Scientist: Let me lay out the two chains first.

Target, a DUF5615 domain-containing protein from a Verrucomicrobiota bacterium: MVESAKFFGALNAEEAAQISKRHNVTWVIAYDADRLARNSAPILEHPVSPNAFCYLLDRRPSEVPPFLRLMAQTGRFKLFRALNP

Starting binder, a nanobody: QVQLVESGGGLVQAGGSLRLSCAVSGRTSSDNLMGWFRQAPGKEREFVATIIGGDRTTLYADSVKGRFTISRDTAKNMVFLQMNSLKIEDTALYYCAVRLKFSEFVLVLESQYDYWGQGTQVTVSS

Here is the predicted structure of the unmutated complex.
């Protein structure tokens, strides 16, 4: 769980990409950044920044960095393929 | 409080097909993640396929995409993996897994699933 909190709480795309590659992430599912931020803050022992990666994934999914590709968007979920170049 | 029992494994020739079943007992939720992982001898357990229960969205590992199909029968509380065009490299112990508390973002990794079955062996021969 700490690795997921670090990925979604990352403040820059390079940090998130390194976590994705290190763990061979293939798919990312995102749907509720506010809930994620609440659940992650105790694990990280600090609040999640409003500039964190989870907010990009949830609110601006077409603007994700190149290591992710938006594959689908439902009313609840954004689905990303991790490309891990 | 959730138990998963896999079945349908066996010995099959390369190019053949098998259908794995996973019987799920206990509480089922519309928003859970249900999936299949596999482990070949001497290798780490790897992701195969998952289905998002709430909207039936399916995700696959590259190595199986186009050959395997995950599906769910909510009425029977079952999850299936249809495996076609089997290769020797598909030989592994196949596990069914579920994540019940799907409430936020998920990296699709083994550590994100809460309950696991015992596994069913699939052996593909040339």
């Amino acid at each position: 769980m700490v690795e997921s909190a670090k990925f979604f709480g990352a403040l820059n795309a390079e940090e998130a990409a390194q976590i994705s590659k290190r763990h061979n992430v293939t798919w990312v599912i995102a749907y509720d950044a506010d809930r994620l931020a609440r659940n992650s803050a105790p694990i990280l022992e600090h609040p999640v920044s409003p500039n964190a990666f989870c907010y990009l994934l949830d609110r601006r999914p077409s603007e994700v960095p190149p290591f992710l590709r938006l594959m689908a968007q439902t009313g609840r979920f954004k689905l990303f393929r991790a490309l891990n170049p | 409080q959730v138990q998963l029992v896999e079945s349908g494994g066996g010995l099959v020739q390369a190019g053949g097909s098998l259908r794995l079943s996973c019987a799920v007992s206990g509480r089922t939720s519309s928003d859970n993640l249900m999936g299949w992982f596999r482990q070949a001898p001497g290798k780490e357990r790897e992701f195969v396929a998952t289905i998002i229960g709430g909207d039936r969205t399916t995700l696959y590992a590259d190595s199986v995409k186009g050959r395997f199909t995950i599906s769910r029968d909510t009425a029977k509380n079952m999850v299936f993996l249809q495996m076609n065009s089997l290769k020797i490299e598909d030989t592994a112990l196949y596990y069914c897994a579920v994540r019940l508390k799907f409430s936020e973002f998920v990296l699709v990794l083994e550590s994100q699933y809460d309950y696991w079955g015992q596994g069913t062996q699939v052996t593909v021969s040339s």

Which part of the target does the binder cover, and how firm is all this?

Colleague: Structures and outcomes alike are computed, not measured, so treat every effect here as likely but unverified. Residues are numbered sequentially along each chain. The site centers on the target's strand Trp27 to Ala30, with Phe77 and Leu79 on one side and helix residues such as Phe7, Phe8 and Leu36 on the other. It is largely greasy, with a few charged residues at its edges, including Arg35, Arg76 and Arg81. The binder's long CDR3 does most of the work: Phe105 and Leu107 reach the target's helices, while Val106 and Val108 pair with its strand through backbone hydrogen bonds. CDR2 adds Ile52, Asp55 and Leu59, and framework Asp62 forms a salt bridge with the target's Arg81.

Scientist: Step 1 combines Asp55→Gly in CDR2 with Phe102→Gly in CDR3. What happens?

Colleague: The pair is predicted to diminish binding, so the start remains the best design so far. Asp55 packs on the target's Phe77, and Phe102 on its Ile29, Tyr31 and Phe77. Neither glycine has a reliably modelled position. Glycine has no side chain to replace those contacts, which probably matters, but the two losses can't be separated.

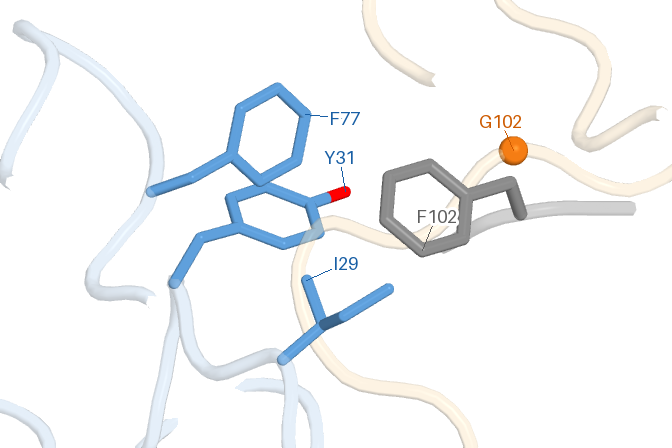
Phe102→Gly laid onto the earlier design's pose, with the old side chain gray, the new residue orange and the target's Ile29, Tyr31 and Phe77 blue. These views use one predicted model apiece and draw its polar contacts as dashes; the text counts only contacts that most of the models share.

Scientist: Step 2 is a single CDR2 mutation, Leu59→Trp. How does it fare?

Colleague: Predicted affinity decreases, and the mutation is dropped. Leu59 packs on the target's Trp27, Ile29 and Leu79. Trp is also greasy, but much larger, and perhaps too bulky for this spot. The model gives it no dependable placement, so that stays a guess.

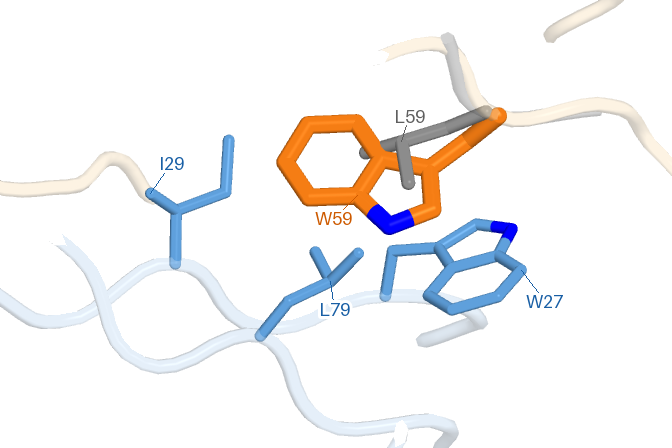
Leu59→Trp laid onto the earlier design's pose, near the target's Trp27, Ile29 and Leu79.

Scientist: Step 3 moves to CDR3, with Glu104→Tyr. What does the acid do there, and what does the ring do?

Colleague: The mutation is computed to be favorable, and it carries forward. Glu104 hydrogen-bonds to the target's Asn39 and packs against it. Tyr104 instead packs on the target's Tyr31, and its backbone pairs with that of Ala30. Phe102 loses its contact with Phe77 along the way. An aromatic ring beside the target's tyrosine may simply suit this spot better than a charge.

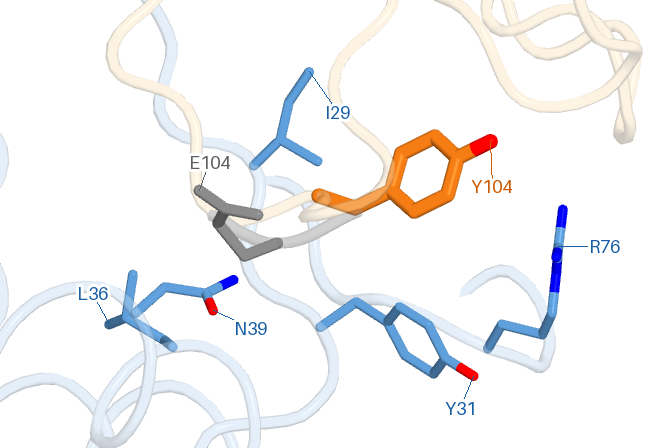
Glu104→Tyr, with the target's Ile29, Tyr31, Leu36, Asn39 and Arg76.

Scientist: Step 4 tries Leu33→Phe in CDR1, on the design carrying Tyr104.

Colleague: It is strongly disfavored by the calculation, so Leu33 stays. Leu33 only grazes the target's Ile29, and Phe33 has no trustworthy pose. So small a contact doesn't explain so large a drop; the bulkier ring may disturb the binder's own packing.

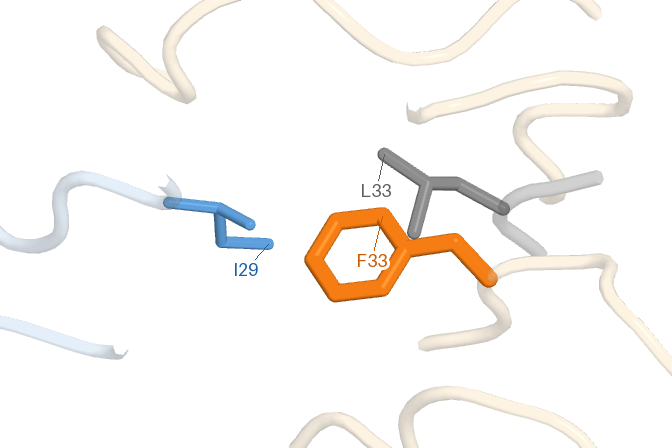
Leu33→Phe, with the target's Ile29.

Scientist: Step 5 changes two CDR2 residues, Ile52→Gln and Asp55→Gly.

Colleague: Predicted affinity falls sharply, and both are discarded. In the best design so far, Ile52 packs on the target's Ile29 and Phe77, while Asp55 packs on Phe77 and forms a salt bridge with Arg76. The replacements can't be placed with confidence. A polar side chain among greasy residues and a lost charge are both plausible costs, with no way to divide the blame.

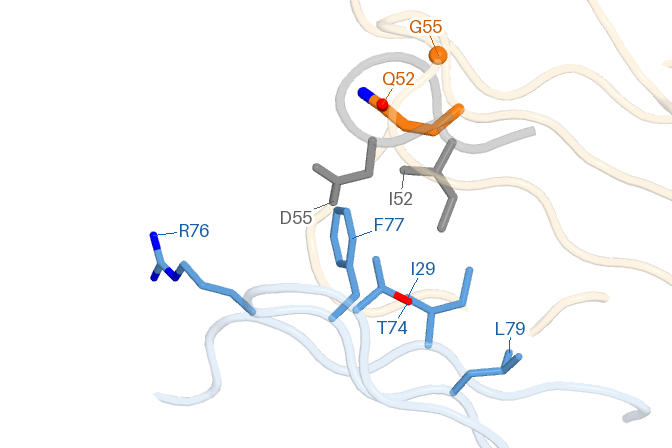
Ile52→Gln and Asp55→Gly, with the target's Ile29, Thr74, Arg76, Phe77 and Leu79.

Scientist: Step 6 pairs Tyr104→Arg with Leu107→Phe, both in CDR3.

Colleague: The pair is computed to be unfavorable and isn't kept. Tyr104 has its ring against the target's Tyr31, and Leu107 packs on the target's Ser4, Phe7, Phe8, Val25 and Val28. The new residues' positions are uncertain. Arg gives up the aromatic ring, and Phe adds bulk at an already crowded position; either could hurt.

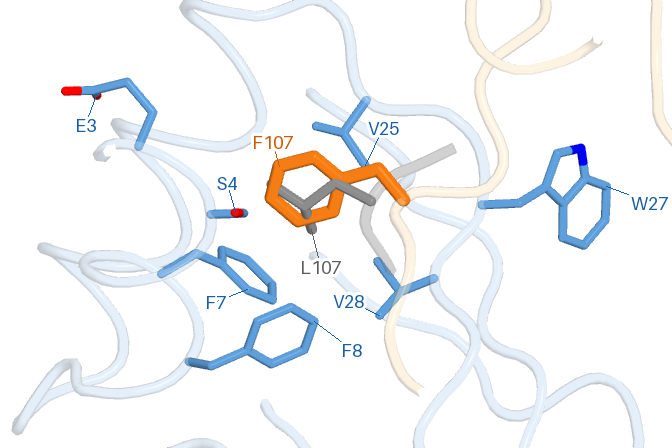
Leu107→Phe, with the target's Glu3, Ser4, Phe7, Phe8, Val25, Trp27 and Val28.

Scientist: Step 7 joins Thr57→Ile in CDR2 to Tyr104→Leu in CDR3.

Colleague: It is predicted to diminish binding severely, so neither goes forward. Thr57 makes only marginal contact with the target's Thr74, Phe77 and Leu79, whereas Tyr104 packs on its Tyr31. Leu is greasy but not aromatic, which may be part of the problem. The poses are too unsure to show which mutation weighs more.

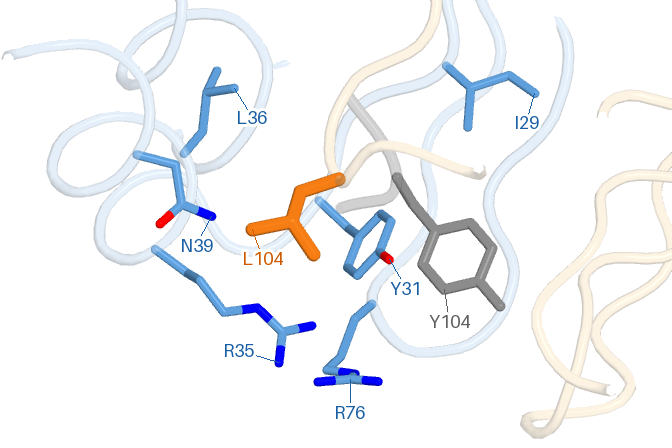
Tyr104→Leu, with the target's Ile29, Tyr31, Arg35, Leu36, Asn39 and Arg76.

Scientist: Step 8 is Ile52→Phe alone, in CDR2.

Colleague: The calculation disfavors it heavily, and Ile52 stays. Ile52 packs on the target's Ile29 and Phe77. Phe is greasy too, so polarity isn't the issue; its larger ring may not fit while the rest of the interface stays as it is. No dependable pose confirms that.

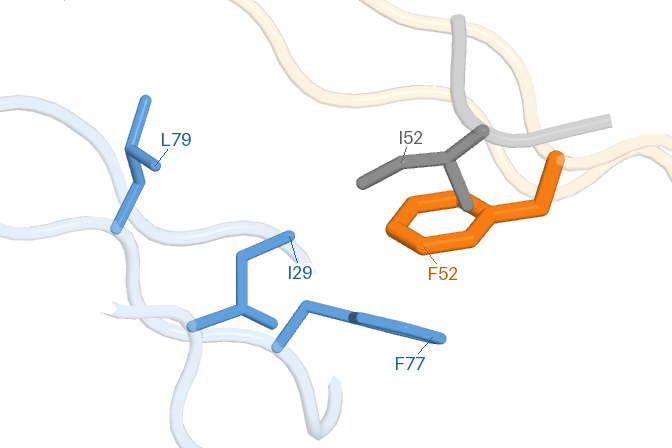
Ile52→Phe, with the target's Ile29, Phe77 and Leu79.

Scientist: Step 9 brings Leu107→Phe back, this time with Tyr104→Thr.

Colleague: Predicted affinity falls, and the best design so far is unchanged. Thr104 is smaller and lacks the ring that Tyr104 sets against the target's Tyr31. Phe107 again takes over from a leucine well packed against the target's Phe7 and Phe8. Neither new residue is placed reliably, and their effects remain entangled.

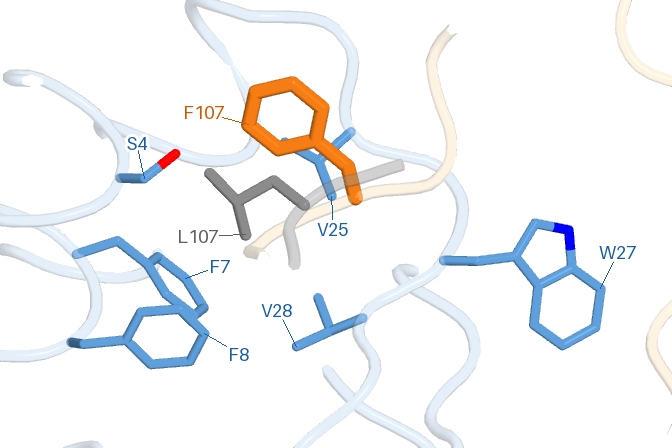
Leu107→Phe, with the target's Ser4, Phe7, Phe8, Val25, Trp27 and Val28.

Scientist: Step 10 couples Asp55→Ala in CDR2 with Ser103→Phe in CDR3.

Colleague: This is computed to be highly unfavorable, and both are rejected. Ala55 can't keep the salt bridge Asp55 makes with the target's Arg76. Ser103 has no steady contact with the target at this stage, so the contacts don't say what a large Phe does there. The model is unsure of both placements.

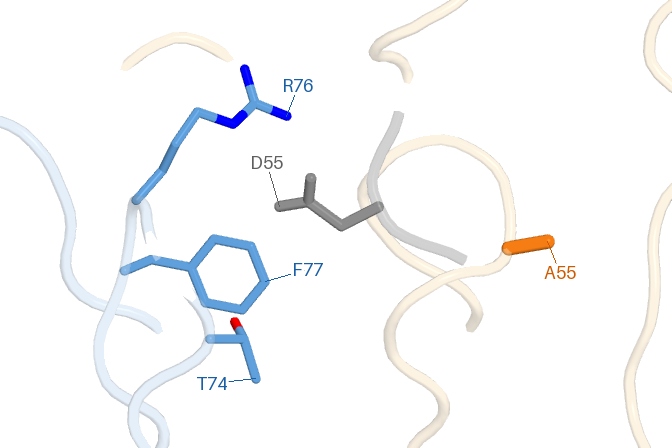
Asp55→Ala laid onto the earlier design's pose, with the target's Thr74, Arg76 and Phe77.

Scientist: Step 11 returns to Ile52→Phe, now together with Phe105→His in CDR3.

Colleague: Together they are predicted to boost binding, and the pair becomes the best design so far. Phe52 packs on the target's Ile29 and Phe77, just as Ile52 does. His105 keeps the contacts of Phe105, including the target's Phe8 and Leu36, and its side chain adds hydrogen bonds to the backbone of Tyr31 and Cys54. Those polar bonds are a likely gain. Since Phe52 alone fares badly in step 8, the histidine seems to matter, though it is never tested by itself.

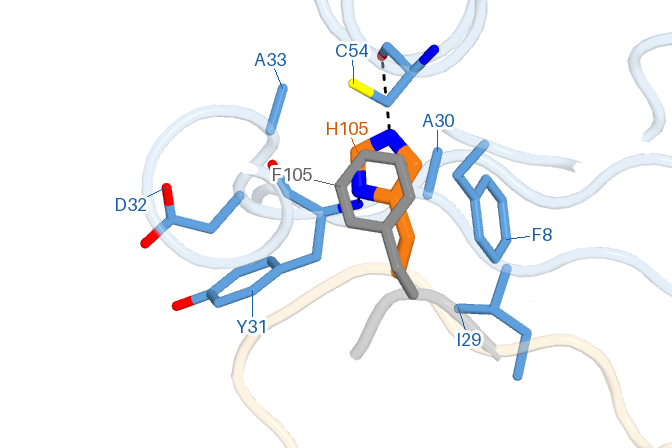
Phe105→His, with the target's Phe8, Ile29, Ala30, Tyr31, Asp32, Ala33 and Cys54.

Scientist: Step 12 is one small CDR2 mutation, Thr57→Val.

Colleague: Predicted affinity rises strongly, and Val57 is carried forward. Thr57 merely skims the target's Thr74 and Leu79, while Val57 packs properly on Thr74. Val is about the same size but lacks the polar hydroxyl, which probably suits this contact. Elsewhere, Phe102 gains packing on the target's Tyr31 and Leu109 on its His23, while Ser103 loses a hydrogen bond to Arg35.

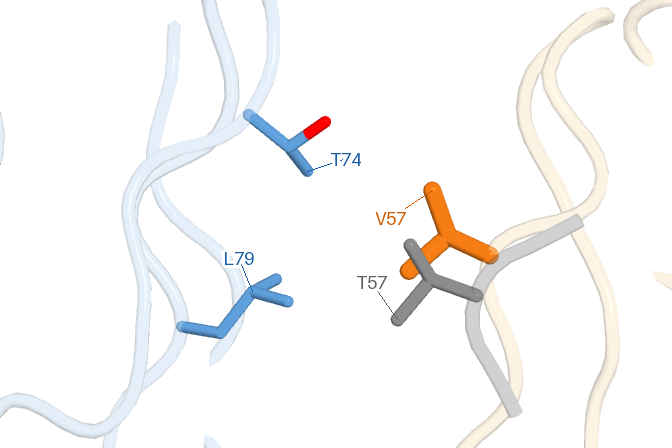
Thr57→Val, with the target's Thr74 and Leu79.

Scientist: Step 13 revisits CDR2 with Leu59→Met.

Colleague: Predicted affinity decreases steeply, so Leu59 is retained. Met59 still packs on the target's Trp27 and Ile29 and even adds Leu79, but Phe52 loses its own contact with Leu79. That swap looks too minor to account for the size of the drop.

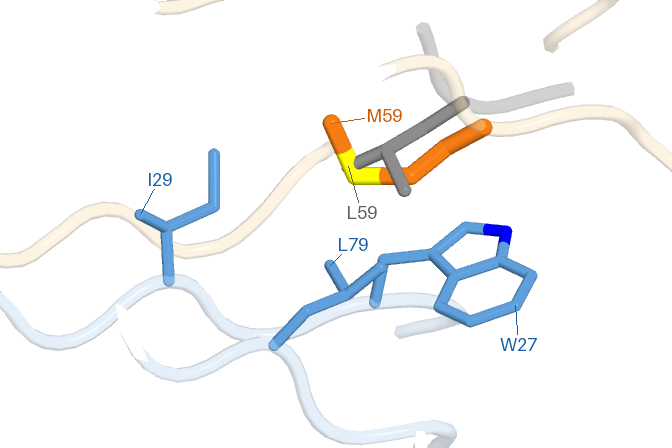
Leu59→Met, with the target's Trp27, Ile29 and Leu79.

Scientist: Step 14 changes two CDR3 residues, Leu107→Arg and Leu109→Tyr.

Colleague: The calculation strongly disfavors the pair, which goes no further. Leu107 packs among the target's Phe7, Phe8, Val25 and Val28, and Leu109 on its His23 and Val25. A positive charge in that greasy patch is a probable cost, but Tyr109 changes too, and neither has a settled pose.

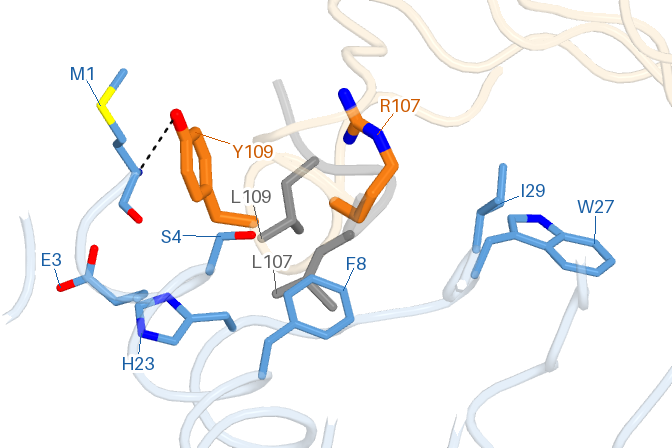
Leu107→Arg and Leu109→Tyr, with the target's Met1, Glu3, Ser4, Phe8, His23, Trp27 and Ile29.

Scientist: Step 15 isolates position 103 in CDR3, with Ser103→Leu.

Colleague: It is computed to be very unfavorable, and Ser103 remains. In the best design so far, the backbone of Ser103 hydrogen-bonds to the target's Tyr31. Leu103 just touches that tyrosine without the bond, and neighboring Phe102 also stops packing on it. The bulkier side chain may shift the loop.

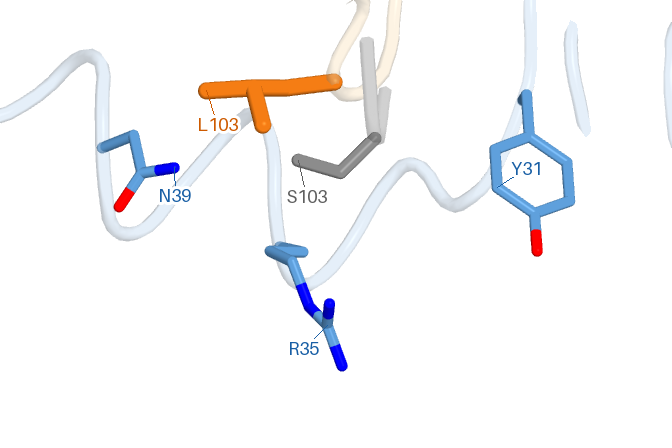
Ser103→Leu, with the target's Tyr31, Arg35 and Asn39.

Scientist: Step 16 combines Ser103→Gly with Leu107→Phe.

Colleague: Binding is predicted to diminish greatly, and both are left out. Gly103 loses the backbone bond to the target's Tyr31, and Phe107 keeps most of leucine's contacts but not Val28. Tyr60 also loses its backbone bond to the target's Trp27, and Phe102 its packing on Tyr31. Leu59 gains Leu79, apparently too little to compensate. The two mutations' shares stay unknown.

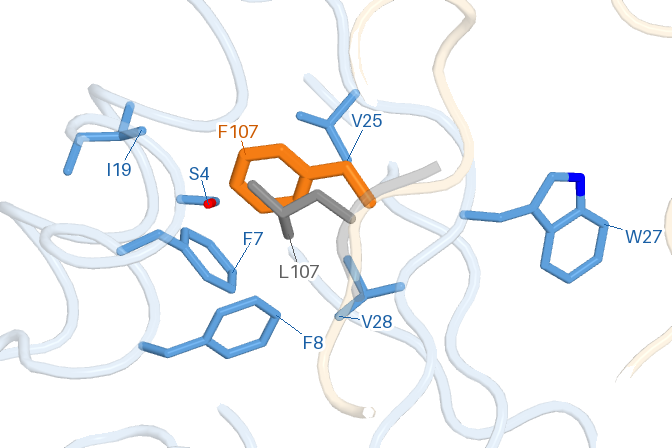
Leu107→Phe, with the target's Ser4, Phe7, Phe8, Ile19, Val25, Trp27 and Val28.

Scientist: Step 17 takes Tyr104→Gly together with His105→Phe, restoring the starting residue at 105.

Colleague: Predicted affinity falls a long way, and neither is adopted. Tyr104 now packs on the target's Asp32, Arg35, Leu36 and Asn39, and glycine has no side chain to do that. Phe105 can't make the side-chain hydrogen bonds His105 gives to the backbone of Tyr31, Asp32 and Cys54. Both losses plausibly count, though the new poses are uncertain.

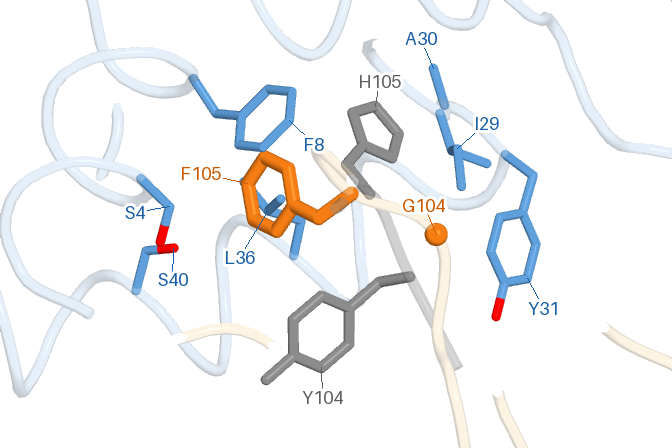
Tyr104→Gly and His105→Phe laid onto the earlier design's pose, with the target's Ser4, Phe8, Ile29, Ala30, Tyr31, Leu36 and Ser40.

Scientist: Step 18 puts Phe52→Tyr beside Val57→Thr, both in CDR2.

Colleague: The pair is heavily disfavored by the calculation, so Phe52 and Val57 stay. Tyr52 holds on to the target's Phe77 but loses Ile29 and Leu79, and Thr57 loses Thr74. Step 12 already favors Val over Thr at 57, so that reversal probably costs something; the share due to Tyr52's added hydroxyl is unclear.

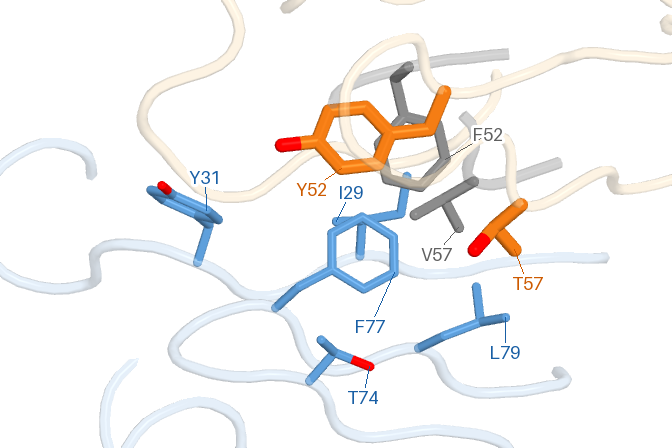
Phe52→Tyr and Val57→Thr, with the target's Ile29, Tyr31, Thr74, Phe77 and Leu79.

Scientist: Step 19 keeps Phe52→Tyr and adds Tyr104→Met in CDR3.

Colleague: This too is computed to be strongly unfavorable, and the best design so far stands. Met104 is greasy and flexible but has no ring to replace Tyr104 against the target's Arg35 and Leu36. Tyr52 brings a polar group to a greasy contact. Neither is placed confidently, so the blame can't be assigned.

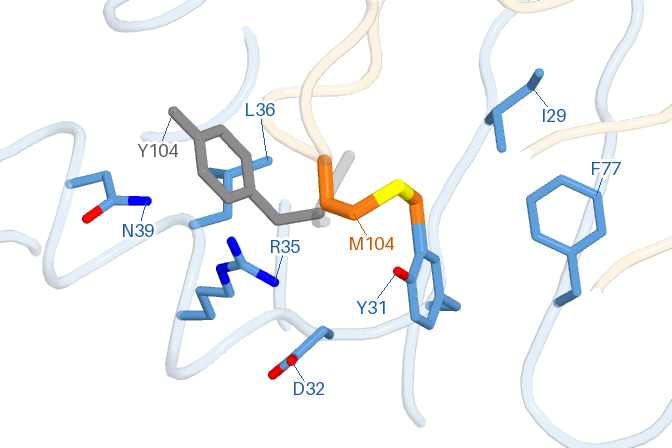
Tyr104→Met, with the target's Ile29, Tyr31, Asp32, Arg35, Leu36, Asn39 and Phe77.

Scientist: So which design comes out on top?

Colleague: The one from step 12, carrying Ile52→Phe, Thr57→Val, Glu104→Tyr and Phe105→His. Its predicted affinity is far above the start's, and its interface is modelled with confidence.

Final design: QVQLVESGGGLVQAGGSLRLSCAVSGRTSSDNLMGWFRQAPGKEREFVATIFGGDRVTLYADSVKGRFTISRDTAKNMVFLQMNSLKIEDTALYYCAVRLKFSYHVLVLESQYDYWGQGTQVTVSS

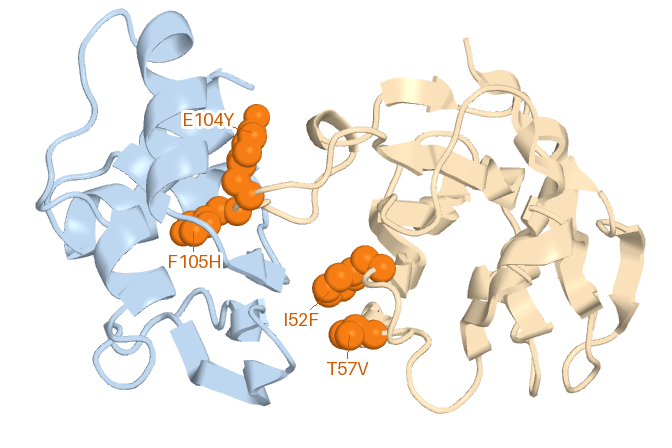
The whole final complex, target pale blue and binder pale orange, with the side chains that differ from the start as orange spheres.

Scientist: What does this target want from a binder, then?

Colleague: The predictions favor a greasy CDR2 face against the target's Ile29, Thr74, Phe77 and Leu79: Phe52 when His105 is present, Val57, and Leu59 rather than Trp or Met. In CDR3, they favor Tyr over Glu at 104. Arg, Thr, Leu, Gly and Met all do worse there, though always alongside a second mutation. At 105, the predictions point to an aromatic side chain that can also hydrogen-bond, as His does, but only paired mutations test it. Ser103 is best left alone: Leu is clearly disfavored, and Gly and Phe fail in pairs.

Leu107 fits the greasy patch around the target's Phe7 and Phe8; Phe and Arg both appear only in losing pairs. Phe102 and Asp55 also look worth keeping, with the same caveat. Leu33 deserves care despite hardly touching the target. Overall, the predictions advise against polar or charged residues in the greasy center, and against assuming that extra bulk means better packing.